Designing a minibinder against Corynebacterium glutamicum cgR_1859

The target is the UPF0102 protein cgR_1859 from Corynebacterium glutamicum.

Target sequence: MKTQKQYLGAFGEDVALQQYLDDQATLLDRNVRYSCGELDLIVRLASGVVVFVEVKTRRGSAFDSAAAVNNQKMLRMRRAAALWLEGKPYTPIRFDVVAIVLDPHTGRPGITVYEDVEHGAR

Starting binder sequence: MRVREFFFDFSSSSSSSAASKRRFRRNLKELLEEFDEFVASGGDDDDDDDISPAELRLLILRMLLLAAQ

All structures here are computed, and the effect of each sequence change is inferred from those predictions rather than measured.

Would Asp44Gly be a step backward for the starting binder?

Result: No, it is a predicted step forward and becomes the running best. The binder's loop residue Asp44 has no steady target contact, and glycine only grazes target Gln4, while binder Arg62 loses contact with target Gly107. These contacts explain little, though glycine may let the acidic loop settle more easily.

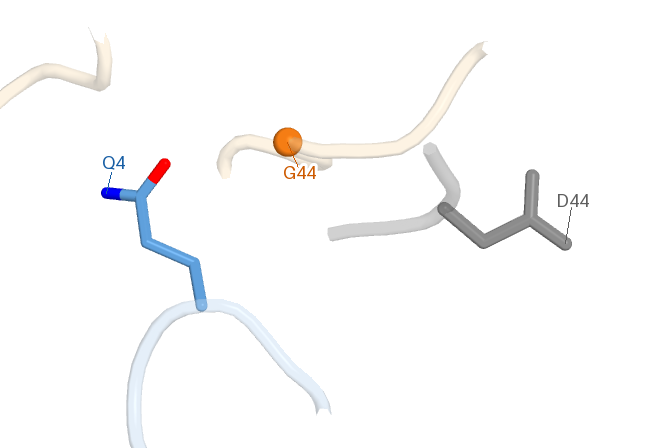
Asp44Gly near target Gln4, with the old binder laid onto the new pose, the old side chain gray, the new one orange and target residues blue. In every panel, a dashed line is a polar contact in that particular model; the description keeps to bonds found in a majority of the models.

Is the mutant with Phe8Leu, Phe24Tyr and Leu31Met affinity-enhancing, affinity-reducing or neutral?

Result: Strongly affinity-reducing in the prediction, with no reliable bound arrangement. In the running best, binder Phe8 rests against target Val15, Gln18, Gln19, Pro109 and Ile111. Binder Phe24 meets target Asp14, Val15 and Gln18, and binder Leu31 meets target Tyr7, Ala10 and Phe11. Reshaping these side chains together may spoil the fit, but none can be singled out.

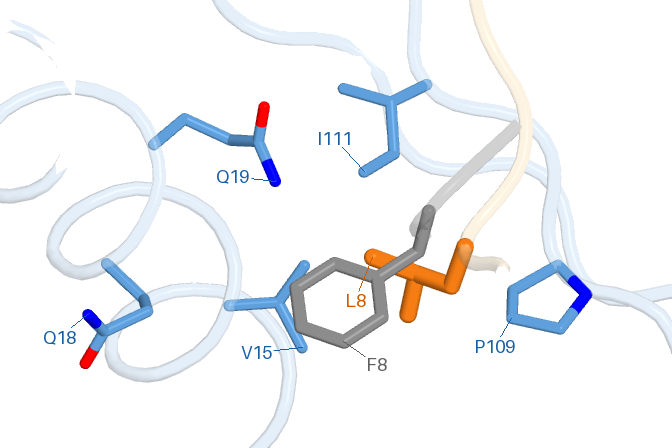
Phe8Leu with target Val15, Gln18, Gln19, Pro109 and Ile111.

Claim: the Leu31Arg mutant binds better than the running best. Agree or disagree?

Result: Disagree; it is predicted to bind worse. On the binder's second helix, arginine keeps contact with target Ala10 and gains a salt bridge to Asp14. However, it gives up the target's Tyr7 and Phe11 rings and brings positive charge near its Lys2 and Arg30. The salt bridge apparently cannot repay the lost hydrophobic packing and added repulsion.

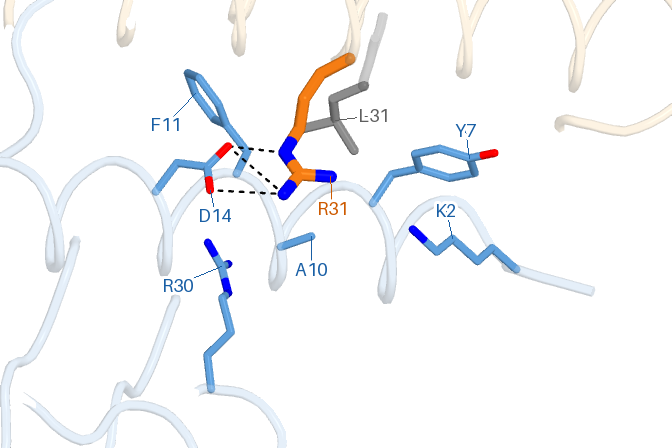
Leu31Arg with target Lys2, Tyr7, Ala10, Phe11, Asp14 and Arg30.

Would Ser15Lys, Phe24Leu and Asp46Glu together set the binder back?

Result: No, predicted binding improves, and all three are carried forward. Binder Leu24 keeps the contacts with target Asp14 and Gln18 but drops Val15. Binder Lys15 loses serine's hydrogen bonds and only brushes target Asp22, and position 46 still has no steady partner. Elsewhere, binder Asp45 gains a backbone hydrogen bond to target Gln4, and binder Asp50 a salt bridge to target Lys5. A better-seated loop may account for the gain.

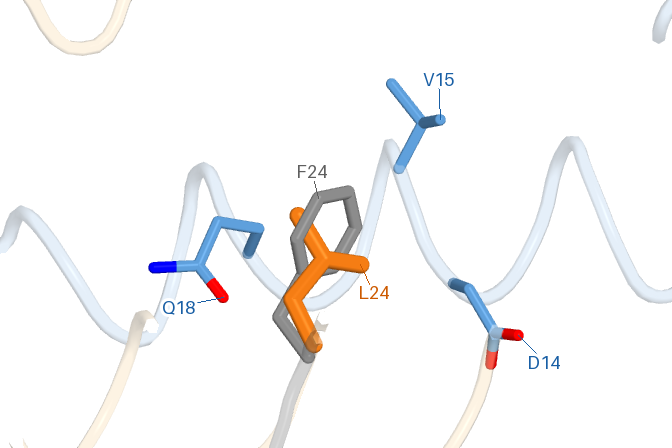
Phe24Leu with target Asp14, Val15 and Gln18.

How would you classify Phe7Tyr: affinity-enhancing, affinity-reducing or neutral?

Result: Affinity-reducing, as modelled. Either ring on the binder's strand lies against target Gly110, while the distant bond from binder Asp45 to target Gln4 disappears. The added hydroxyl shows no hydrogen bond to the target, but the contacts do not clearly explain the decline.

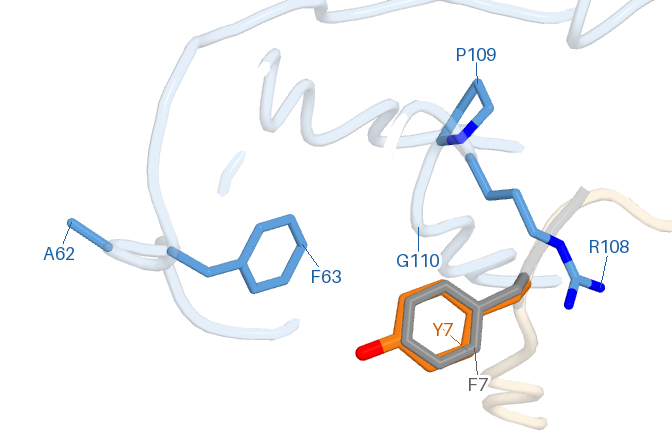
Phe7Tyr with target Ala62, Phe63, Arg108, Pro109 and Gly110.

Claim: Arg62Tyr improves on the running best. Do you agree?

Result: Disagree; predicted binding is far worse. From the binder's third helix, Arg62 donates a hydrogen bond to the backbone of target Pro104. Tyrosine instead leans on target Arg108 and Pro109, and the binder's acidic loop loses bonds to target Gln4 and Lys5. Arginine's long, flexible donor seems better suited to this target loop than a rigid ring.

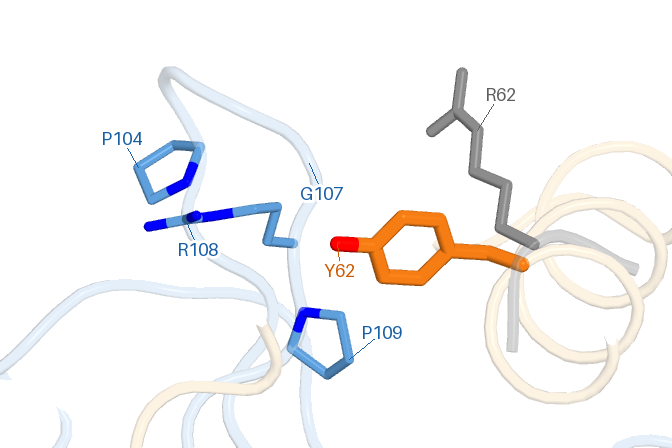
Arg62Tyr with target Pro104, Gly107, Arg108 and Pro109.

Would combining Val3Ile, Glu5Ser and Ile51Leu be a step backward?

Result: Yes, predicted binding worsens. Binder position 3 still touches target Tyr114, and binder Ser5 trades packing against target Phe63 and Thr112 for a hydrogen bond to Thr112. Binder Leu51 keeps target Gln4 and Leu8 and adds Arg59, Leu102 and Pro104. Broader contact need not mean a better fit, and the cause remains unclear.

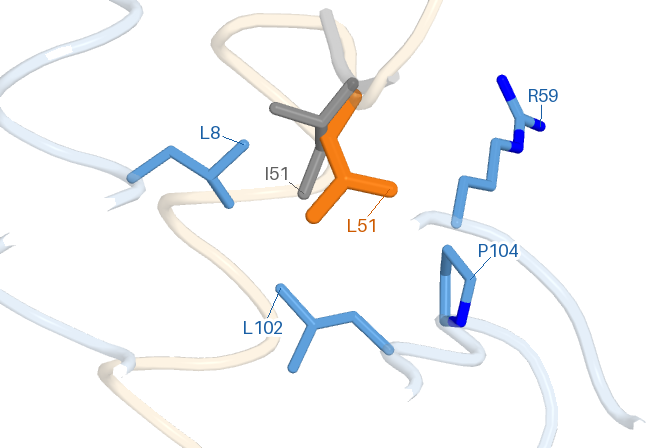
Ile51Leu with target Leu8, Arg59, Leu102 and Pro104.

Do Arg2Ala, Phe38Asn and Asp45Arg together enhance affinity, reduce it or leave it unchanged?

Result: They greatly reduce predicted affinity. Binder Ala2 keeps its backbone pairing with target Glu115 but loses the salt bridge. Binder Phe38 covers target Thr3, Gln4 and Tyr7, whereas the smaller, polar asparagine touches target Met1 and hydrogen-bonds to Tyr7. Binder Arg45 loses the bond to target Gln4, and its charge may suit nearby target Lys5 poorly. Any of these could contribute.

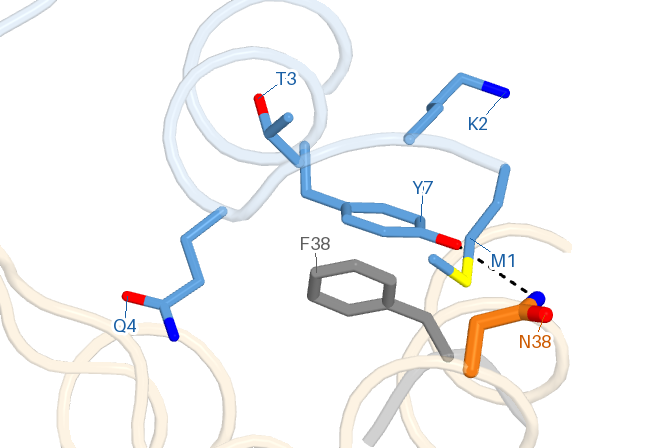
Phe38Asn with target Met1, Lys2, Thr3, Gln4 and Tyr7.

Claim: the mutant with Phe7Met, Ser20Thr and Leu59Asp is the better binder. Agree or disagree?

Result: Disagree; it is expected to bind far worse. Binder Met7 keeps target Gly110 and adds Arg108. Binder Thr20 keeps a hydrogen bond to target Gln18, loses the one to Asp22 and touches Leu21. Binder Asp59 gives up target Leu102 and puts a charge against Phe11, and the acidic loop's salt bridges to target Lys5 vanish. A carboxylate on a hydrophobic patch is a plausible culprit, though it is not tested alone.

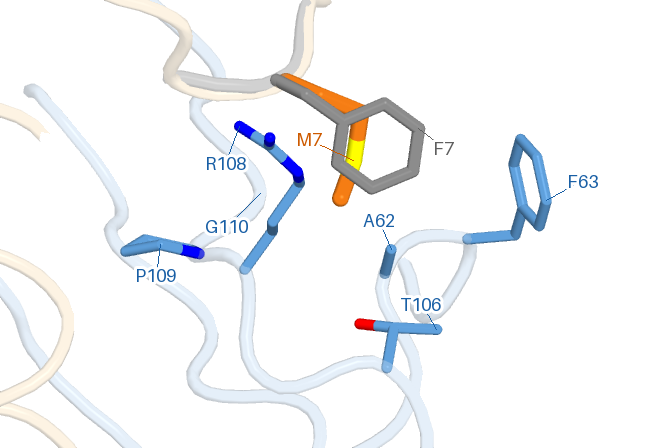
Phe7Met with target Ala62, Phe63, Thr106, Arg108, Pro109 and Gly110.

Would Met1Leu, Lys15Leu and Phe38Leu cost the binder ground?

Result: Yes, predicted binding worsens sharply, and no dependable pose emerges. In the running best, binder Met1 lies across target Tyr114, Asp116, Val117 and Gly120, while binder Lys15 hardly engages the target. Leucine may match neither methionine's reach nor the flat face that binder Phe38 offers target Tyr7.

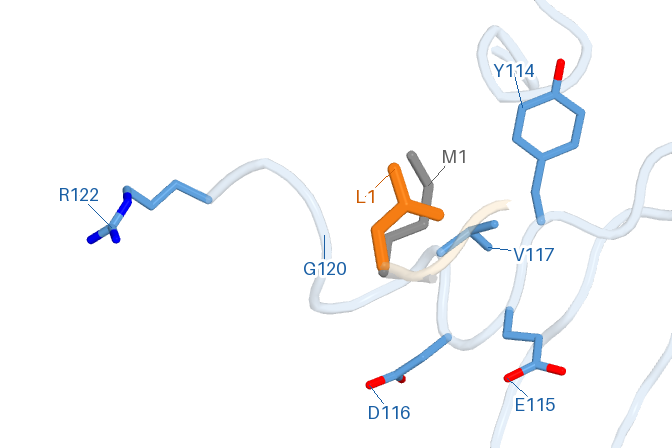
Met1Leu with target Tyr114, Glu115, Asp116, Val117, Gly120 and Arg122.

Is Leu56Ala affinity-enhancing, affinity-reducing or neutral?

Result: Strongly affinity-reducing by prediction, leaving the binder's placement uncertain. Leu56, on the binder's third helix, nestles against target Tyr7 and Leu8. Alanine is probably too short to fill that space, which suggests that hydrophobic bulk here anchors the interface.

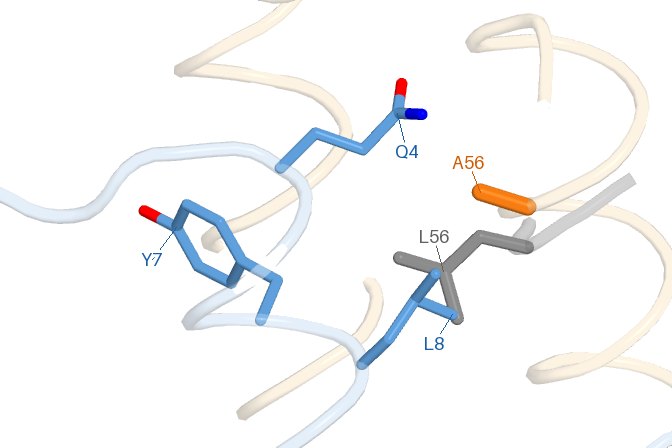
Leu56Ala with target Gln4, Tyr7 and Leu8.

Claim: Arg23Ala binds better than the running best. Does that hold?

Result: No, predicted binding is about equal, and the running best stays. Arg23, on the binder's second helix, only skims target Leu21 and Leu27, and alanine has no steady contact. A side chain at the rim apparently has little to lose.

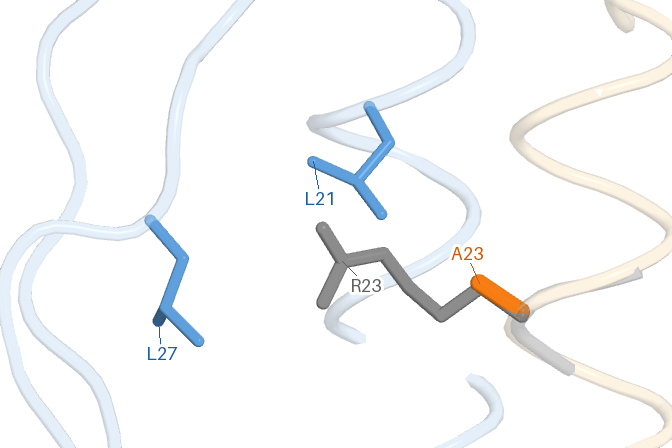
Arg23Ala with target Leu21 and Leu27.

Would Glu5Ile, Ser16Asp and Phe38Leu be a step backward?

Result: Yes, a large one in the prediction, with no credible docked arrangement. Binder Glu5 had rested on target Phe63 and Thr112. Binder Ser16 had hydrogen-bonded to target Asp22, which an aspartate would probably repel. The binder's Phe38 ring is removed again, making it a recurring suspect, although always in company.

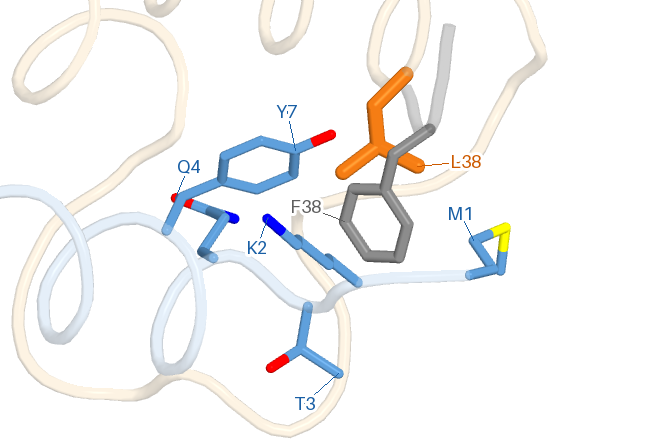
Phe38Leu with target Met1, Lys2, Thr3, Gln4 and Tyr7.

Where does the mutant with Leu24Ser, Glu34Gly and Asp49Glu fall: enhancing, reducing or neutral?

Result: Predicted affinity is greatly reduced. Binder Ser24 replaces packing against target Asp14 and Gln18 with a hydrogen bond to Gln18. Binder Gly34 loses the salt bridge to target Lys2 and the packing against Tyr7, and glycine may also loosen the helix. Binder position 49 stays marginal, near target Arg59. Binder Leu28 slips off target Phe11, suggesting that the second helix sits less well.

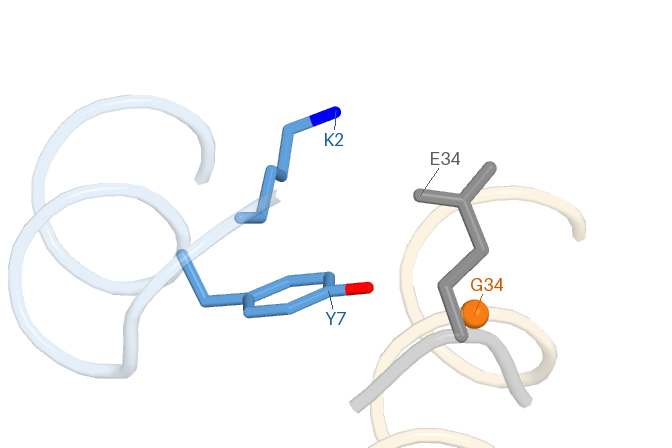
Glu34Gly with target Lys2 and Tyr7.

Claim: Glu5Ser, Phe10Glu and Pro53Ala together beat the running best. Agree or disagree?

Result: Agree, predicted binding is better, and this mutant becomes the running best. Binder Ser5 hydrogen-bonds to target Thr112 and this time keeps Phe63. Binder Glu10 gives up contact with target Gln18, and binder Ala53 touches target Gln4 only lightly. The acidic loop rearranges, with binder Asp48 and Asp49 engaging target Lys5 as Asp50 lets go. That shift may help, but no substitution earns the credit alone, and Glu5Ser also appeared in a poorer mutant.

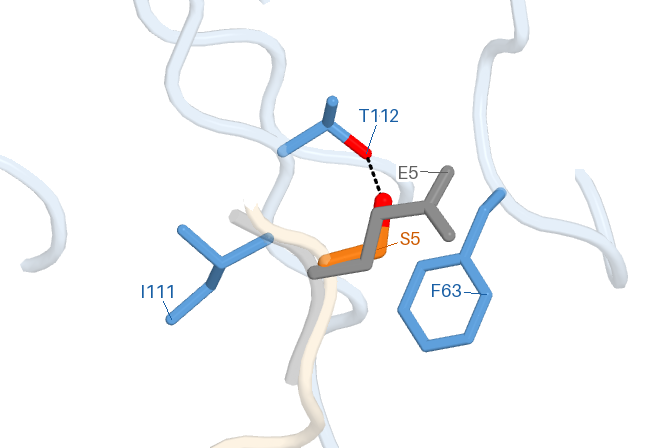
Glu5Ser with target Phe63, Ile111 and Thr112.

Would Asp50Pro, Ile51Leu and Arg62Glu move the binder backward?

Result: Yes, modelled binding worsens. Binder Pro50 exchanges a backbone hydrogen bond to target Arg59 for contact with Leu8. Binder Leu51 leaves target Leu102 and Pro104 and picks up Arg58. Binder Glu62 touches target Pro109 but cannot donate arginine's hydrogen bond, now to the Thr106 backbone. Binder Phe8 also loses its hold on target Pro109. The lost hydrogen bonds plausibly contribute.

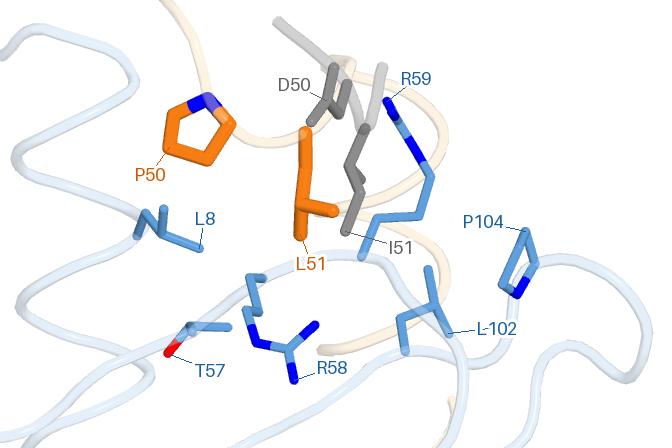
Ile51Leu and Asp50Pro with target Leu8, Thr57, Arg58, Arg59, Leu102 and Pro104.

The best design overall carries Glu5Ser, Phe10Glu, Ser15Lys, Phe24Leu, Asp44Gly, Asp46Glu and Pro53Ala. It is predicted to bind far better than the starting binder, with a confidently modelled interface.

Final binder sequence: MRVRSFFFDESSSSKSSAASKRRLRRNLKELLEEFDEFVASGGGDEDDDDISAAELRLLILRMLLLAAQ

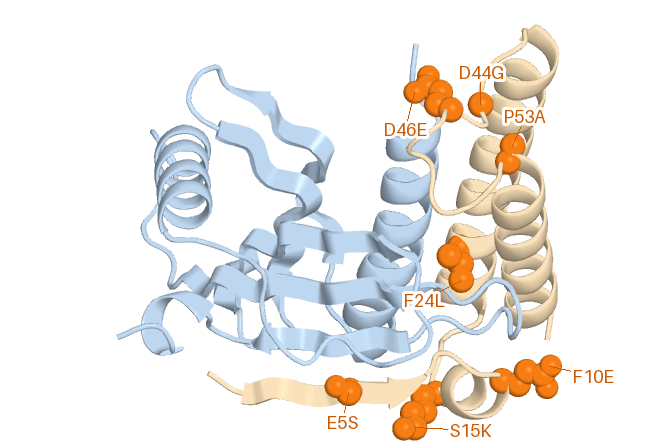
The whole final complex, with the target pale blue, the binder pale orange and side chains that differ from the start as orange spheres.

The predictions favor hydrophobic cover for target Tyr7, Leu8 and Phe11, supplied by binder Leu28, Leu31, Phe35, Phe38, Leu56, Leu59, Ile60 and Met63. The evidence is cleanest at positions 31 and 56, where adding charge and removing bulk, respectively, each hurt on their own. The best model also pairs the binder's strand and adjoining Phe8 with target Pro109, Ile111, Val113 and Glu115, keeping phenylalanines at positions 6 to 8.

Around this core, the predictions favor arginine at binder position 62 to bond with the target's loop backbone, an acidic loop facing target Gln4 and Lys5, and binder Glu34 beside target Lys2. Leucine is accepted at binder position 24, and position 23 tolerates alanine. They disfavor charged or undersized residues on the hydrophobic face and tyrosine at binder position 7 or 62. Replacing binder Phe38 or Ile51 also looks risky, though that evidence comes only from combined substitutions.